Biochemist: What surface does this minibinder cover on its target, an MbtH domain protein from Actinomycetes? Here are the sequences.

Target: MSDLVVRLSDTDHPVEVGGPNPTPGEFRRRLTELEYVFIRFPDTVGGTELGVSVDSTSTDLSGADFGSSSGVVHVEGTLTLDFEDVRCVADIDLATLRGRGRLVVVAGSRPVA

Starting binder: NNDDDDNVVTIVIKLKEKDKEKAKEIARKIKDYLKDTLGLEILSVHLIPPGKEVPEIGDPDIINWPAVLRVLLQ

Predicted structure:
Amino acid sequence: MSDLVVRLSDTDHPVEVGGPNPTPGEFRRRLTELEYVFIRFPDTVGGTELGVSVDSTSTDLSGADFGSSSGVVHVEGTLTLDFEDVRCVADIDLATLRGRGRLVVVAGSRPVA
Amino acid sequence: NNDDDDNVVTIVIKLKEKDKEKAKEIARKIKDYLKDTLGLEILSVHLIPPGKEVPEIGDPDIINWPAVLRVLLQ
């Protein structure tokens, strides 16, 4: 398992919403319409920006008010980083588009069915 | 050399392969070649699902020792 995956899964890290022009509205669209968001871990060499396939059953928007750009989005999703299938789990403050998150290594990352 | 250099090159490879496990095998061979033969420091390898946008695209005209490999499945 790569050192990057280990580091990002061992503890919470600062995260931010990625993409070319992130706004709360764009983040909402990516969360709900595209189900694919960019989450950036800025505390690695050069930063690590990841495309995350949103798990809508585990993602919780109830703490957020997109009309006032306030509250916290809980986002969960999946990706493949350094040949590991992992989950990304993050809490994002809508006022700043920043928060804390981590990766979770999925045990038995090779499901057959 | 000062160590505050944030120049990271992104290498994007588009594979005609939809099987994720097979794509991982191919991407690993590519990463190993870039590292072992070309001497690149590969920071990470991120596989992108078919039809999805690639996160952060680096400046293609600047080659940096650290590189991020993004592999697009088709």

Structural biologist: It covers target strands bearing Y36, F38, E49 to G51 and L79 to L81, along with the loops around V45 and F83. Charged R30 and D85 flank the site. Structures and outcomes alike are computational here, with a prediction rather than an assay deciding each verdict.

Biochemist: Take the starting design as the current lead. What happens with binder mutations R28N, H46F and K52L?

Structural biologist: Computed binding goes down sharply. In the lead, helix residue R28 rests on the target's F83, and loop residue K52 on its Y36. H46, in the second strand, lies against target L50 and L79 and hydrogen-bonds to the backbone of G51 and T80. Phenylalanine cannot make those bonds, but the mutant has no reliable placement, so the cause stays uncertain.

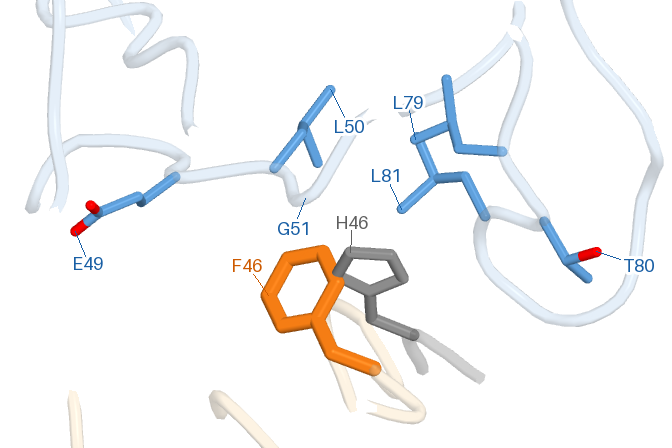
H46F near target L50, G51, L79 and T80, with the old side chain gray, the new one orange and target residues blue. Only one of the repeated predictions is pictured each time, with dashes for its possible hydrogen bonds; some don't hold up in repeat predictions, and the text doesn't count them.

Biochemist: What about E21M with H46W?

Structural biologist: Again, computed binding falls a long way, and the model cannot place the binder with confidence. Methionine removes a helix charge that sat near the target's like-charged D85, which ought to be harmless. I suspect the bulky tryptophan cannot reproduce histidine's fit.

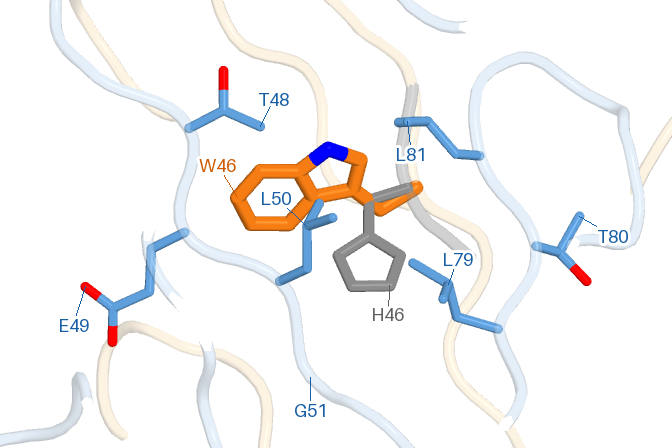
H46W near target L50, G51, L79 and T80.

Biochemist: And K24Q with L43Y?

Structural biologist: That mutant lowers computed binding. On the helix, glutamine still touches the target's F83 but loses lysine's salt bridge to D85. In the second strand, tyrosine only grazes the target around L4 and V45, much as leucine did, so it probably offers little compensation.

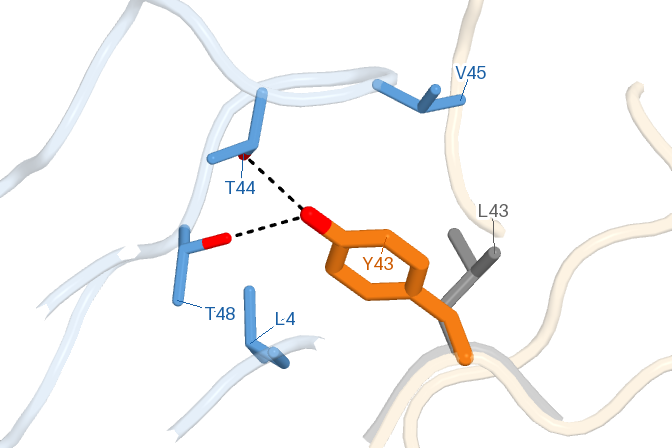
L43Y with target L4, T44, V45 and T48.

Biochemist: How do K24L, L43N and K52V fare?

Structural biologist: Computed binding goes down steeply. L24 lies against target T80 and F83 but cannot pair with D85. N43 merely brushes target D82, while V52 keeps the Y36 contact. The binder's E53 also leaves target F38, so several losses may add up.

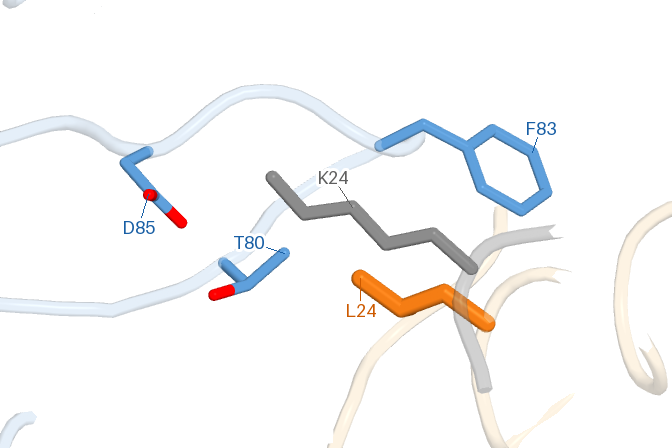
K24L with target T80, F83 and D85.

Biochemist: What do D6P, I13V and D59E do?

Structural biologist: They leave computed binding essentially unchanged. Loop residues 6 and 59 and first-strand residue 13 have no lasting target contact in the lead, and the new proline only skims the target's G46. The starting design remains the lead.

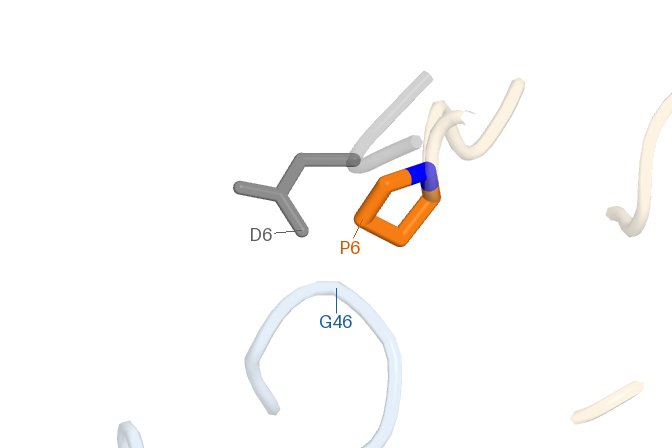
D6P beside target G46.

Biochemist: Suppose the mutant carries K20P and L43F.

Structural biologist: Then computed binding goes down. K20 forms a salt bridge with the target's D85, whereas proline makes no steady contact and may also strain the helix. F43 stays as marginal as leucine, glancing off target V45 and D82.

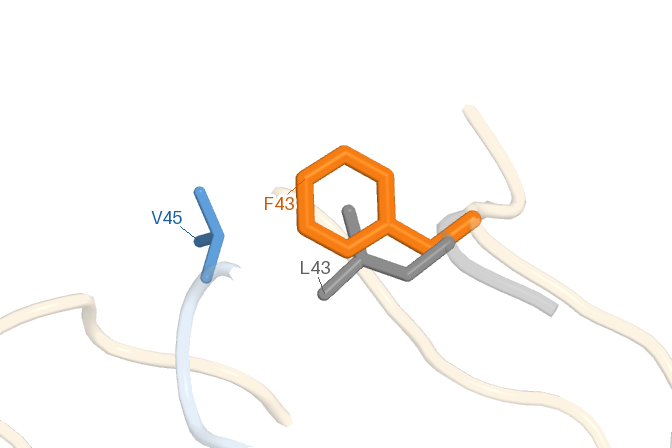
L43F beside target V45.

Biochemist: What of I13V, E56V and L69Y?

Structural biologist: Computed binding goes up substantially, making this the current lead. Loop residue E56 sat against the target's E49, acid beside acid, and valine removes that pairing. Position 13 and third-strand position 69 stay off the target. Elsewhere, binder L43 settles against target V45, and binder R70 loses its hydrogen bond to the E49 backbone. Relieved repulsion is plausible, though it cannot be the whole story, since both K24 mutants also lost that pairing and fared worse.

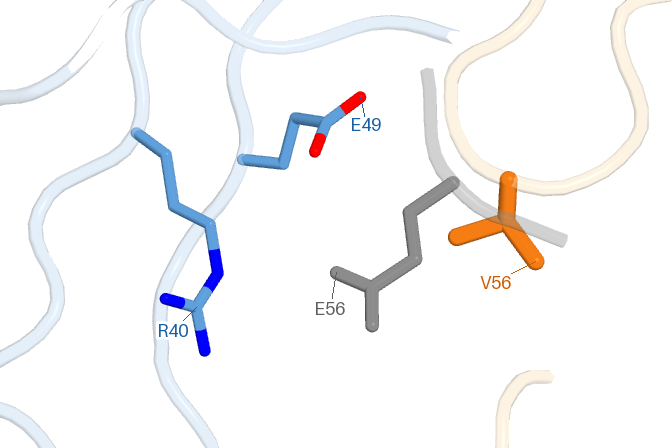
E56V with target R40 and E49.

Biochemist: On that lead, what do I48P and E53Y give?

Structural biologist: A large drop in computed binding. Loop residue E53 makes a salt bridge to target R30, hydrogen-bonds to Y36 through backbone and rests on F38. Tyrosine keeps none of this. Strand residue 48 trades a faint touch on target Y36 for contact with G51, while binder H46 loses its hold on L79 and T80. Proline may distort that strand, so either mutation could be responsible.

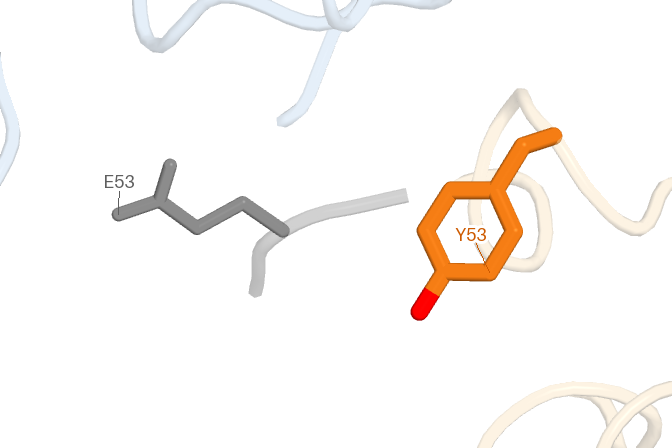
E53Y, with the old binder laid onto the new pose and no target residue close enough to draw.

Biochemist: And E21D with P55K?

Structural biologist: Down goes computed binding. D21 escapes the like charge of target D85, but lysine gives up the loop proline's contact with target F38. Binder E53 also loses its F38 contact and its backbone bond to Y36. Although binder I48 and P49 now reach Y36, the loop seems less well seated.

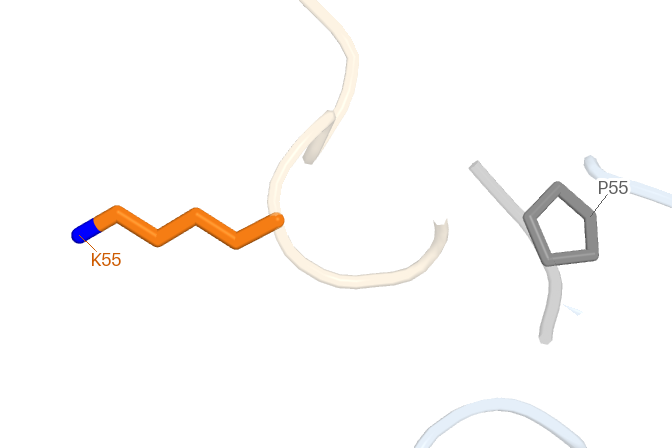
P55K, with the old binder overlaid on the new pose and no target residue near enough to show.

Biochemist: What comes of I62K and I63D?

Structural biologist: Computed binding goes up, and this mutant becomes the current lead. Neither loop position touches the target steadily, before or after, so contacts don't explain it. Charged side chains may suit this loop better if it faces solvent.

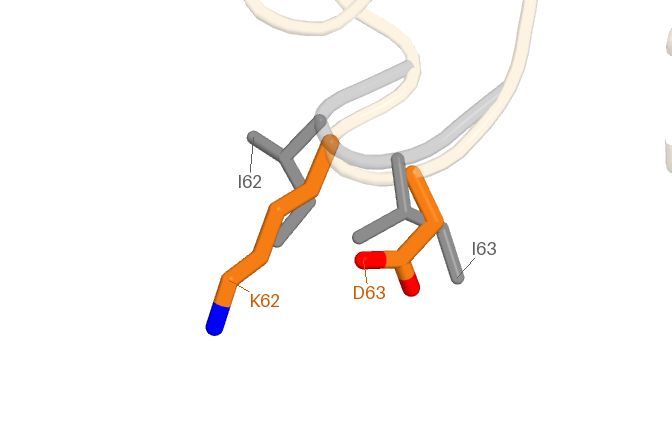
I62K and I63D, with no target residue close enough to draw.

Biochemist: How about V8S, L47N and E53M?

Structural biologist: Together they send computed binding far down. First-strand V8 lies against target V45 and G46, whereas serine hardly reaches G46. N47 preserves leucine's contact and backbone pairing with target T80. Methionine touches target P20 and F38 but forfeits the R30 salt bridge and the Y36 bond, suggesting that nonpolar contact is a poor substitute.

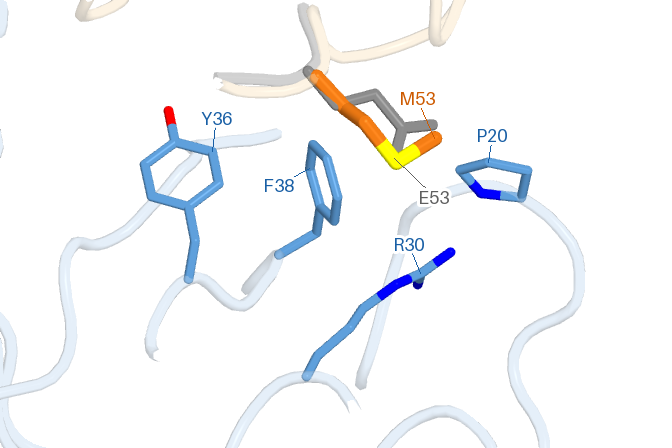
E53M with target P20, R30, Y36 and F38.

Biochemist: And if the mutations are K20A, R28E and P55A?

Structural biologist: Computed binding suffers heavily. A20 cannot bridge to target D85. E28 still meets target F83, though it adds negative charge near an acidic patch. A55 touches target F38 and E49, yet binder E53 loses its backbone bond to Y36, and binder K24 slips off F83. Both helix and loop may contribute.

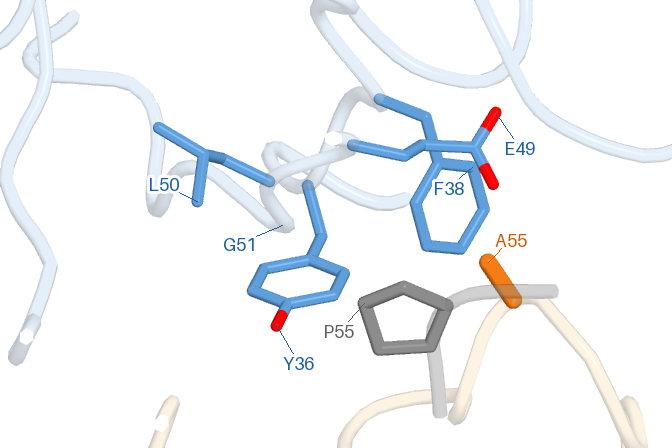
P55A with target Y36, F38, E49, L50 and G51.

Biochemist: What do V8K, E53Q and V54W produce?

Structural biologist: A steep fall in computed binding. Glutamine keeps the target's F38 and hydrogen-bonds to R30, but lacks the charge for a salt bridge and loses the Y36 bond. K8 only grazes target V45, and loop residue W54 brushes F38 no more than valine did. Binder R70 also loses the hydrogen bonds it makes in this lead to target V45, G47 and T48.

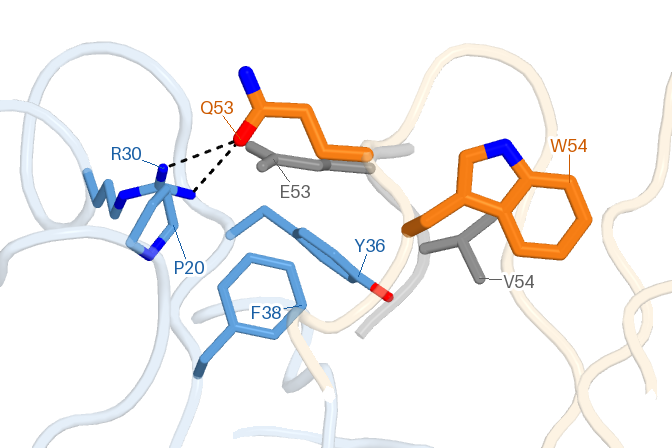
E53Q and V54W with target P20, R30, Y36 and F38.

Biochemist: What is the result for P60I and P66L?

Structural biologist: Computed binding goes up, and both mutations join the current lead. Neither loop position 60 nor third-strand position 66 has a stable target contact with either side chain, and binder R70 even stops resting on target T48. The contacts offer no explanation, though removing prolines might let the backbone settle differently.

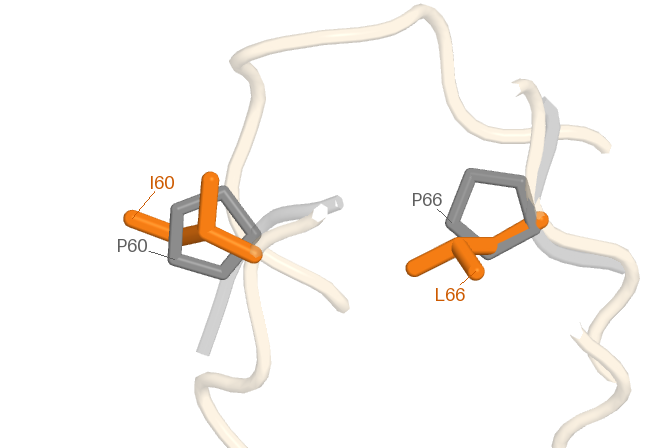
P60I and P66L, with no target residue near enough to show.

Biochemist: And D4N with K35E?

Structural biologist: Computed binding holds about level, so the lead stays. Both positions start without steady target contacts. N4, in the opening loop, now skims target V45 and G46, and helix residue 35 stays clear despite its reversed charge.

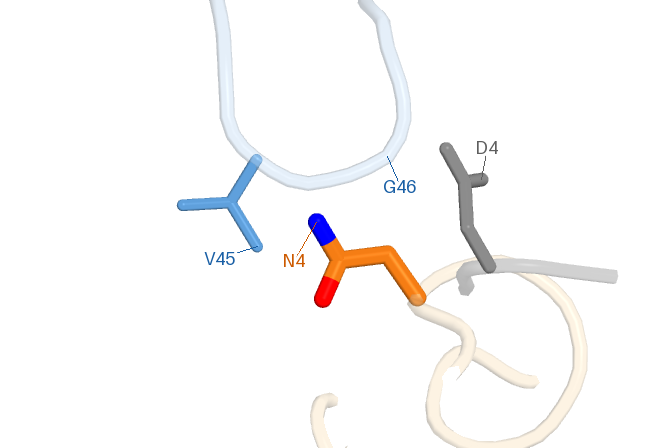
D4N beside target V45 and G46.

Biochemist: How does a mutant with D5V, I48Q and R70F do?

Structural biologist: It takes computed binding down a great deal. Loop residue 5 keeps its contact with target G46, and residue 48 its faint one with Y36. The clear change is in the third strand, where R70 hydrogen-bonds to the backbone of target V45 and G47. Phenylalanine has no side-chain donor and loses contact, making it the likeliest cause.

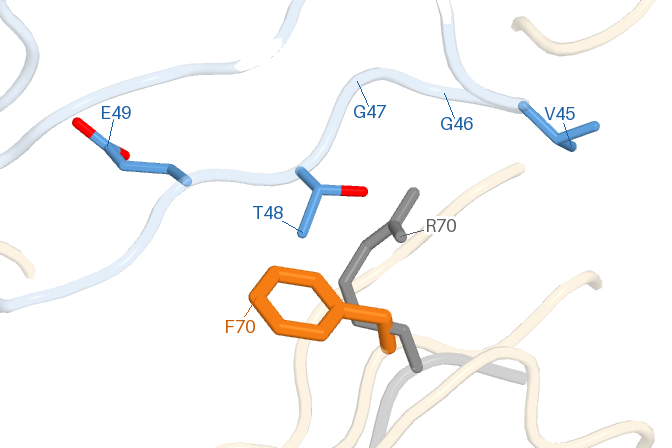
R70F with target V45, G46, G47, T48 and E49.

Biochemist: What about H46Y and E53S?

Structural biologist: Computed binding goes down sharply. Tyrosine lies against target L50, G51 and L81 but loses histidine's hydrogen bonds and its L79 contact. Short, neutral serine keeps just a hydrogen bond to target R30. Binder L43 also leaves target V45, and binder P55 leaves E49 and L50, suggesting a wider loosening.

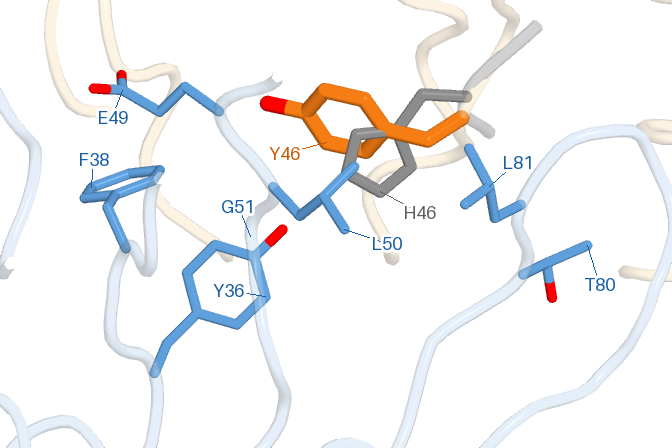
H46Y with target Y36, F38, E49, L50, G51, T80 and L81.

Biochemist: Which design is best overall?

Structural biologist: The one carrying I13V, E56V, P60I, I62K, I63D, P66L and L69Y. Its modelled interface is confident, and its computed binding is far above the start.

Final binder: NNDDDDNVVTIVVKLKEKDKEKAKEIARKIKDYLKDTLGLEILSVHLIPPGKEVPVIGDIDKDNWLAVYRVLLQ

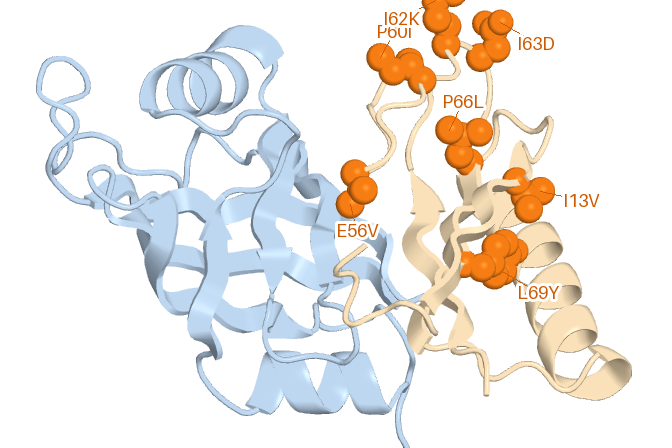
The final complex, with the target pale blue, the binder pale orange and side chains that differ from the start as orange spheres.

Biochemist: So what does this target want from a binder?

Structural biologist: The predictions favor a strand whose backbone pairs with target T80 and D82, supplied by binder L47 and V45. Between them, they favor histidine at 46, compact and able to hydrogen-bond to the target backbone. They also favor glutamate at 53 facing target R30, proline at 55 against F38, and arginine at 70 reaching the backbone of target V45 and G47. On the helix, lysines at 20 and 24 complement target D85, while A27, R28 and K31 cover F83.

At position 56, the preferred design has a neutral valine, which touches target E49 in the final model. Its other changes lie away from the interface, so the loop and strand there deserve attention too.

The predictions argue against larger aromatics at 46, uncharged replacements at 53, and losing the positive charges at 20, 24 or 70. Because every mutant combines mutations, each of these preferences remains an inference.